# Design review: a minibinder against a bacterial DUF2442 domain-containing protein

Target, a DUF2442 domain-containing protein (possibly a single domain of it): MIQGKSVEINENYLQIEVMDGRIISIPLSWYTPLVLASSEQREQFRFIARNTMIEWEDLDLHLDIEEMFRVNLEQAA

Starting minibinder, 68 residues: SERRRWLRLNLQALRRIAERVGMSEAEFRRALERKSEAEIRRVLQEVVARLDRGEEITLEDFRRILAQ

This is the structural model for those sequences.
């Protein structure tokens, strides 16, 4: 079980630190709803599902943290 | 489109939940194949609400939620 510890977002990336010490940084462009969101909306997140997911309630967006560590060819296509 | 990307991301989240509770990919696909975007949103919202309350979701619970 991969559990989130912290999130950092800017115009270029979404970065997640997890409890086991790993850090993943993903281009923000992979997450179009976050690209289109205001800075205020981007900061309105919380960990849910025992810290295995990140929710942006105002955007109705839910991301699975373990999935972020995988190569997601569906998004790259 | 943004709506298609939003749906894809939320479906990935829902699929991960299905995997954790032990639902096969085939069963998951069949359960969602006729659902609208609104129905998928409702399912995800229900699952998230339970998890947020600290509830464990069993395979049977997940099946029940998808059957609604």

The target site combined a hydrophobic patch (Tyr31, Pro33, Leu61, Leu63), a strand surface around Met53 and His62, and an acidic stretch (Asp60, Asp64, Glu66, Glu67), with Arg46 and Arg70 nearby. The binder met it with its N-terminal loop and helices 1 and 3. All structures were computed rather than measured, so every effect on binding is a prediction.

1. The first round applied p.Glu19Val to the starting sequence, the initial working design. Glu19, in helix 1, had only grazed target Arg70. The mutation was predicted to destabilize the complex and was dropped. The variant could not be placed reliably, but losing a loose attraction to Arg70 and adding a poor helix former may both have mattered.

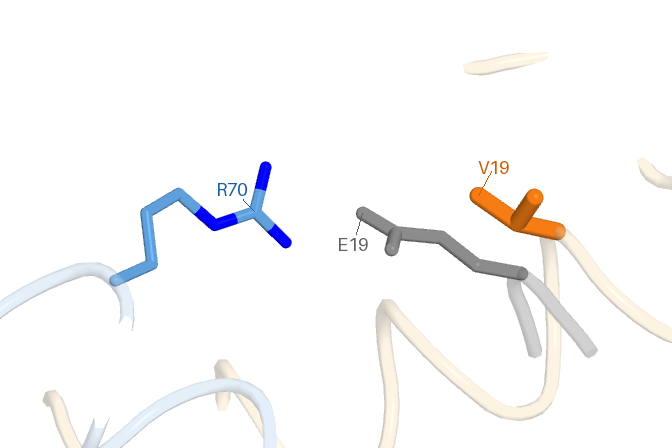
Mutation p.Glu19Val beside target Arg70, with the old side chain gray, the new one orange and the target blue. Throughout, dashed lines are the polar contacts of just the one model drawn; only those that persist from model to model count as bonds in the text.

2. This round paired p.Asn10Gln with p.Arg16Gly in helix 1. Asn10 had hydrogen-bonded to target Asp60 and His62. Arg16 had formed salt bridges with target Asp64 and Glu66 and rested on Glu67, close to the like charge of Arg70. The pair was predicted to bind more tightly and was kept. Both new residues made only faint contact, while binder Arg8 gained a hydrogen bond to target Trp30. Relief of crowding or repulsion may have outweighed the lost bonds, though neither mutation could be credited alone.

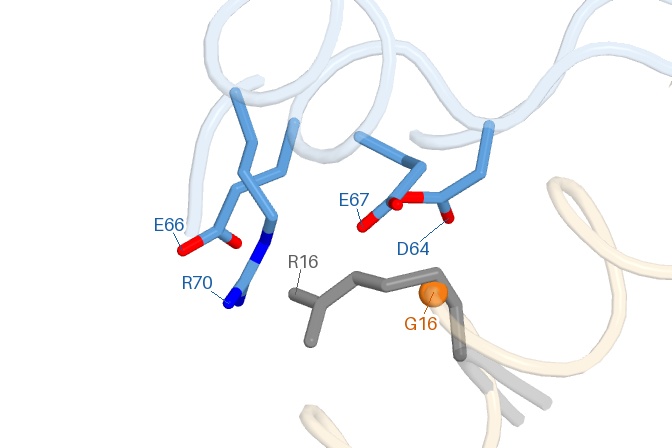
Mutation p.Arg16Gly with target Asp64, Glu66, Glu67 and Arg70.

3. In the binder's loop, p.Arg8Pro replaced the arginine that hydrogen-bonded to the backbone of target Trp30. It was predicted to stabilize the complex and joined the working design. Pro8 had no lasting partner on the target, so contacts did not explain the gain. Proline may have stiffened the loop just before helix 1.

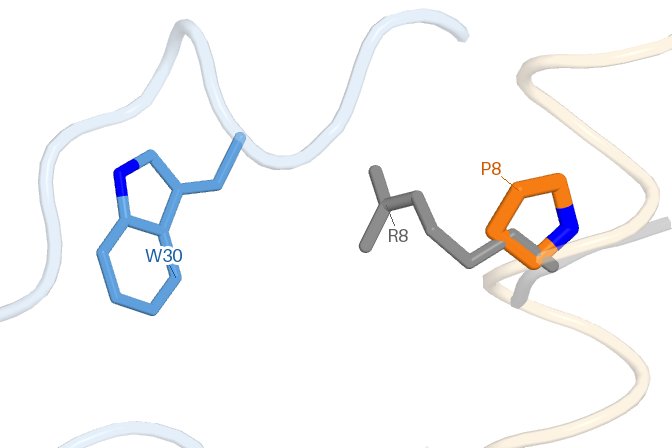
Mutation p.Arg8Pro with target Trp30.

4. Next, p.Gly16Tyr put an aromatic ring where helix 1 had just brushed target Asp64 and Glu67. The variant was predicted to bind much more weakly, and glycine stayed. No dependable binding arrangement emerged, possibly because the helix ran too close to the acidic stretch to fit a ring.

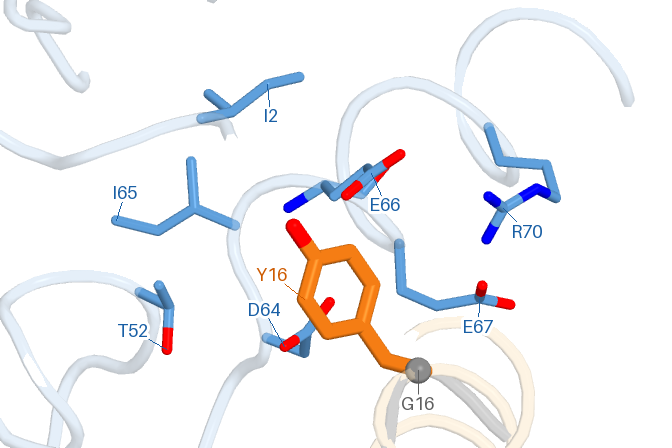
Mutation p.Gly16Tyr laid onto the earlier design's pose, near target Asp64, Glu66 and Glu67.

5. Arg15 in helix 1 had lain against target Glu67 and formed a salt bridge with it; p.Arg15Leu removed that charge. A large stabilization of the complex was predicted, and the mutation was carried forward. Leu15 still lay against Glu67, now joined by binder Arg4, while binder Arg3 reached target Glu74 and hydrogen-bonded to its backbone. Leucine, a good helix former, probably preserved the useful packing while letting the arginine-rich loop approach.

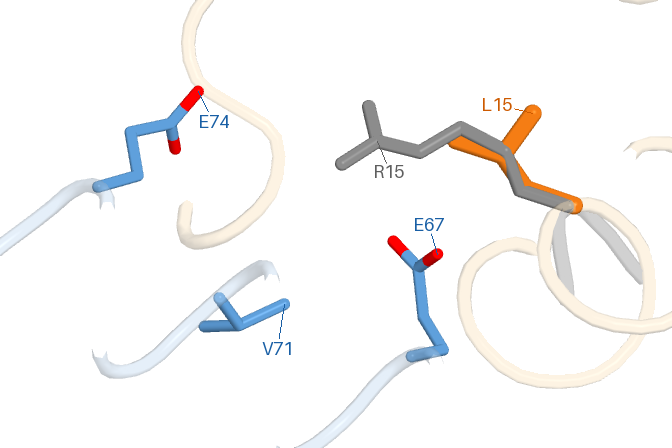
Mutation p.Arg15Leu with target Glu67, Val71 and Glu74.

6. With p.Leu9Ile, the side-chain branch moved on a helix 1 residue nestled against target Tyr31, Pro33 and Leu61. Predicted binding was weaker, so leucine remained. Ile9 touched Tyr31, Leu61 and Leu63 but not Pro33. Binder Gln12 gained contacts with target Leu63 and Asp64, while Arg3 and Arg4 lost their recent ones. The altered shape seemed to shift the binder at the loop's expense.

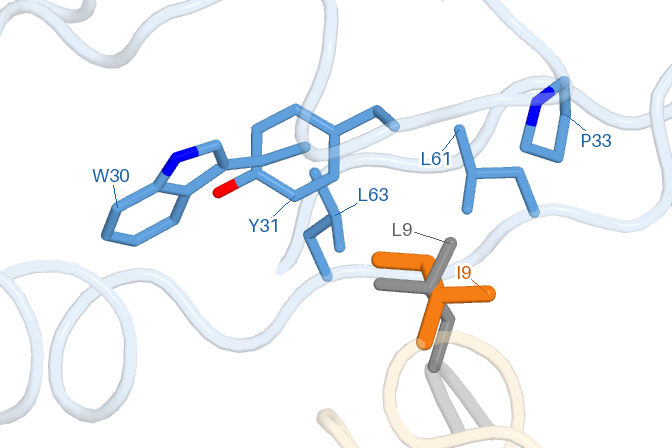
Mutation p.Leu9Ile with target Tyr31, Pro33, Leu61 and Leu63.

7. In helix 3, p.Val48His replaced a valine resting on target His62. It was predicted to destabilize the complex severely and was discarded. The variant had no well-defined placement; a larger, polar ring probably fitted poorly where a compact hydrophobic group had sat.

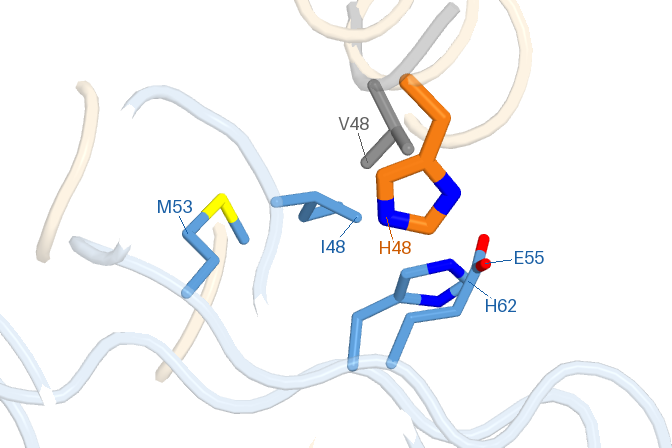
Mutation p.Val48His laid onto the earlier design's pose, near target Ile48, Met53, Glu55 and His62.

8. Binder Ala13 also sat against target His62, from helix 1, and p.Ala13Ile enlarged it. Much weaker binding was predicted, leaving the working design unchanged. New contacts could not be assigned with confidence, but a bulky, branched side chain may have pushed the helix off the strand.

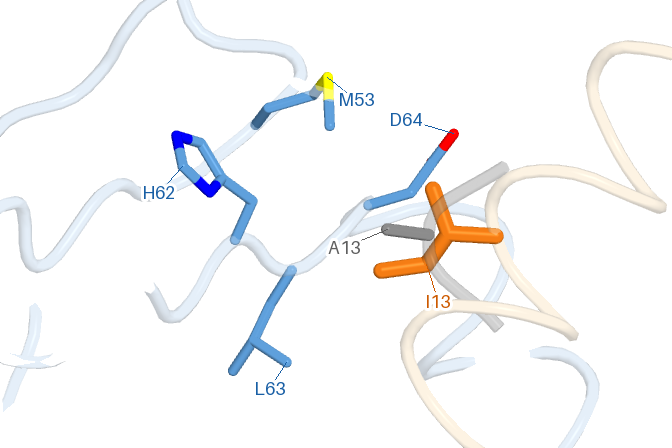
Mutation p.Ala13Ile with target Met53, His62, Leu63 and Asp64.

9. At the same position, p.Ala13Gly removed the methyl group that touched target His62. The complex was predicted to be far less stable, and alanine was retained. This variant also lacked a reliable pose. Glycine presumably gave up packing and loosened the helix, and the two rounds together suggested a space sized for a methyl group.

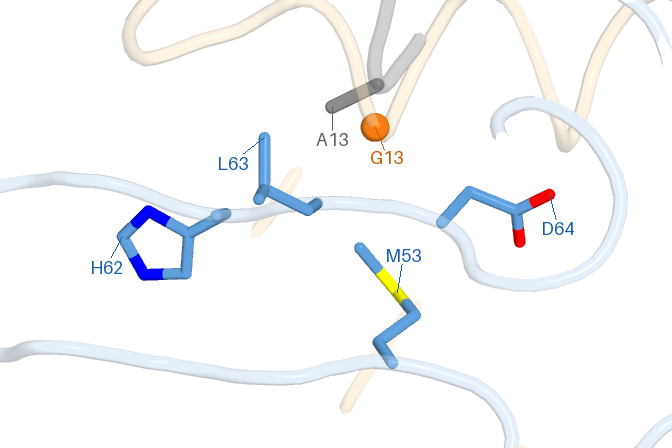
Mutation p.Ala13Gly with target Met53, His62, Leu63 and Asp64.

10. This round combined p.Gln12Met and p.Gly16Arg in helix 1. Gln12 had lightly touched target Glu67 and Val71, and Gly16 had skimmed target Asp64, Glu67 and Arg70. The pair was predicted to bind far more weakly and was dropped. No trustworthy interface was obtained. Arginine may have brought back crowding or repulsion near Arg70, but this round could not separate the two mutations.

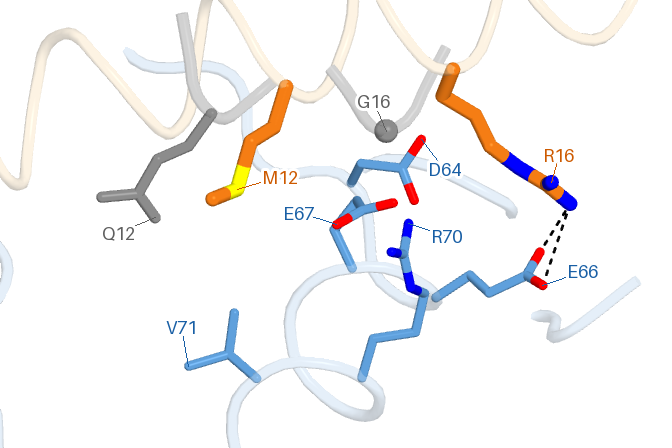
Mutations p.Gly16Arg and p.Gln12Met with target Asp64, Glu66, Glu67, Arg70 and Val71.

11. Further along helix 1, p.Arg20Leu replaced an arginine that formed a salt bridge with target Asp64. It was predicted to destabilize the complex greatly and was not kept. The variant's position was uncertain, but leucine likely left the aspartate without a charged partner.

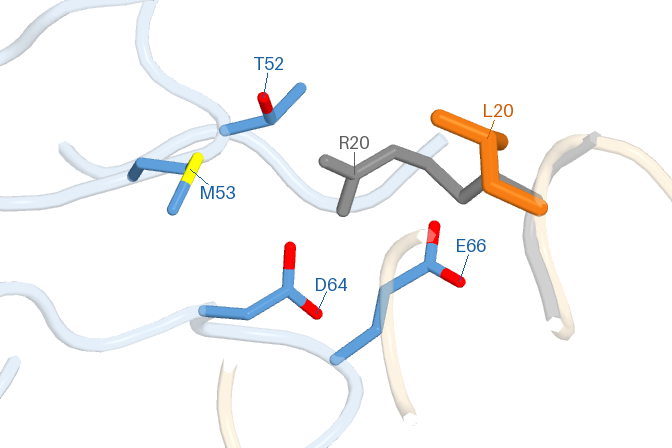
Mutation p.Arg20Leu laid onto the earlier design's pose, near target Thr52, Met53, Asp64 and Glu66.

12. In helix 3, p.Asp52Asn neutralized the salt-bridge partner of target Arg46. The variant was predicted to bind more tightly and became the working design. Asn52 only grazed target Arg46, Ile48 and Ala49. Elsewhere, binder Glu19 gained a salt bridge with target Arg70 while nearing the like-charged Glu67, and binder Arg4 lost its packing against Glu67. Local contacts did not account for the gain; less negative charge may have suited the generally acidic site.

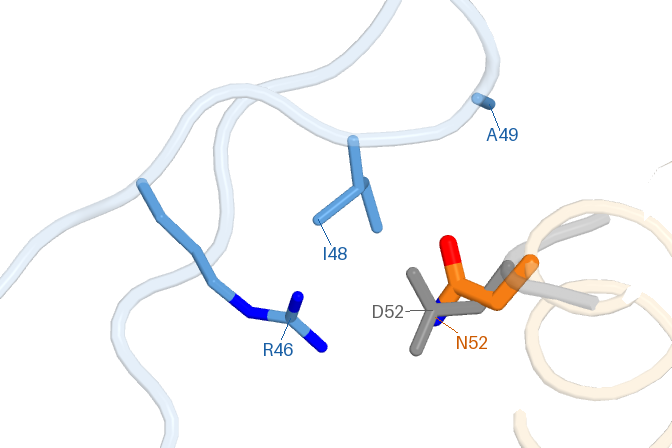
Mutation p.Asp52Asn with target Arg46, Ile48 and Ala49.

13. With p.Arg20Asn, a short polar residue replaced the helix 1 arginine paired with target Asp64. The prediction was for weaker binding, and arginine stayed. Asn20 scarcely reached target Asp64 and Glu66. As with leucine, the likely cost was the loss of arginine's charge and reach.

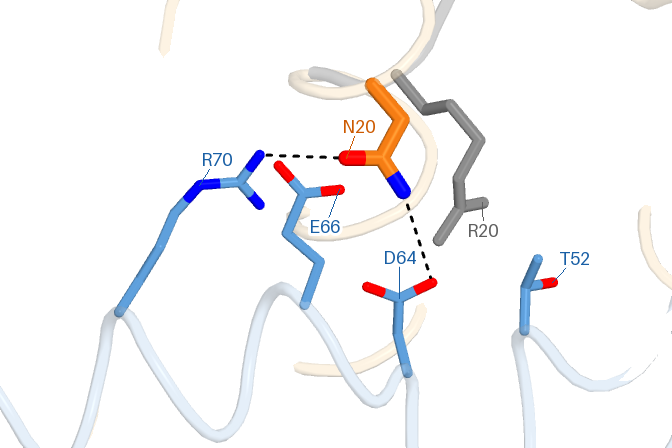
Mutation p.Arg20Asn with target Thr52, Asp64, Glu66 and Arg70.

14. Here p.Gln12Met was made alone, at a helix 1 glutamine in marginal contact with target Glu67 and Val71. It was predicted to destabilize the complex sharply and was set aside. Met12 packed against Val71, but binder Arg5 lost its packing there, and Arg3 and Arg4 lost contacts with target Glu74. Methionine may have displaced the loop, which could also explain round 10 without implicating Arg16.

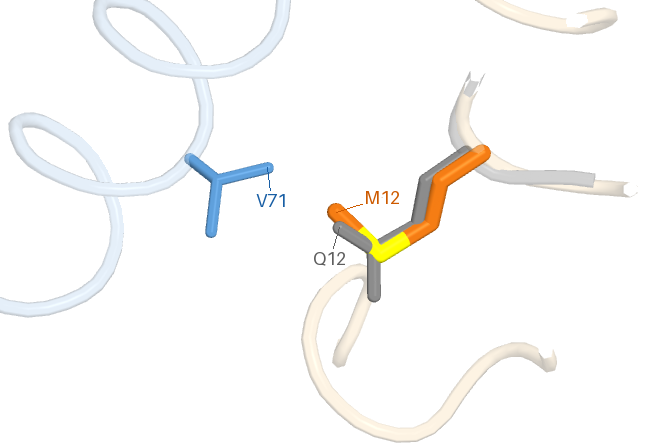
Mutation p.Gln12Met with target Val71.

15. The mutation p.Gly16Tyr recurred on the updated working design, where Gly16 still brushed target Asp64 and Glu67. Binding was again predicted to be much weaker, and glycine was kept. As before, no settled arrangement appeared, consistent with too little room for a ring.

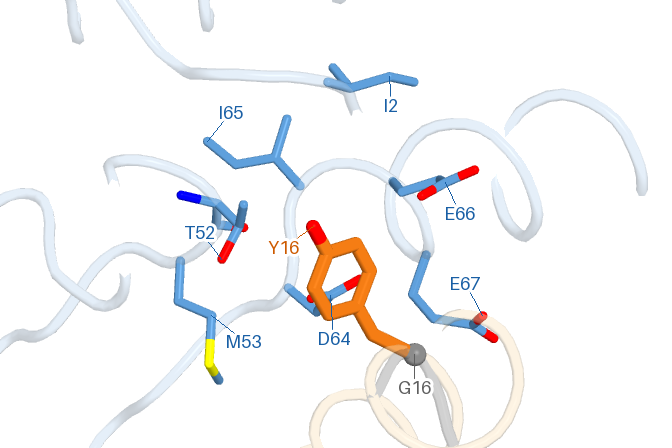
Mutation p.Gly16Tyr laid onto the earlier design's pose, near target Met53, Asp64, Glu66 and Glu67.

16. This round joined p.Ile17Trp in helix 1 with p.Leu44Thr in helix 3. Ile17 had leaned on target Met53, and Leu44 on target His62. Together they were predicted to destabilize the complex heavily, and neither was kept. The variant could not be positioned with confidence. Tryptophan may have been too large, or threonine too short and polar, but their effects were not separated.

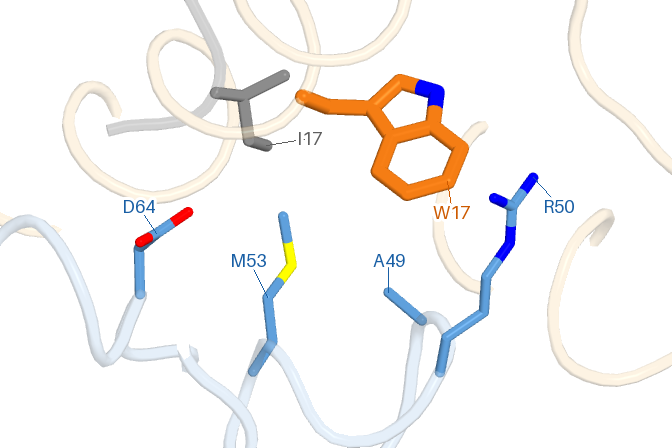
Mutation p.Ile17Trp with target Ala49, Arg50, Met53 and Asp64.

The best design was the one from round 12, carrying p.Arg8Pro, p.Asn10Gln, p.Arg15Leu, p.Arg16Gly and p.Asp52Asn. It was predicted to bind far more tightly than the start, with a confidently modelled interface.

Final sequence: SERRRWLPLQLQALLGIAERVGMSEAEFRRALERKSEAEIRRVLQEVVARLNRGEEITLEDFRRILAQ

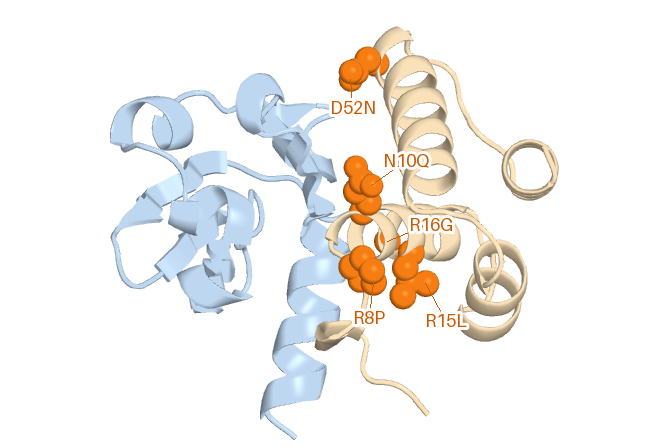
The whole final complex, with the target pale blue, the binder pale orange and side chains that differ from the start as orange spheres.

The predictions favored a closely fitted hydrophobic core on the binder: Leu9 against target Tyr31, Pro33 and Leu61, and a small Ala13 and compact Val48 against target His62. Binder Ile17, Leu44 and Leu51 packed against target Met53, His62 and Ala49 respectively, though none was varied alone. Along the acidic stretch, they favored leucine at binder position 15, glycine at 16 (introduced with Gln10), and a long, positive Arg20 for target Asp64, with Glu19 facing target Arg70. They also favored Pro8 and Gln12, with the loop's Arg3 to Arg5 lying across target Val71 and Glu74.

The changes to avoid, by these predictions, were isoleucine at binder position 9, methionine at 12, resizing 13, rings at 16 or 48, and removing the charge at 19 or 20. Salt bridges needed judging individually: the one from position 20 appeared important, whereas predicted binding improved when those from 15 and 52 were given up.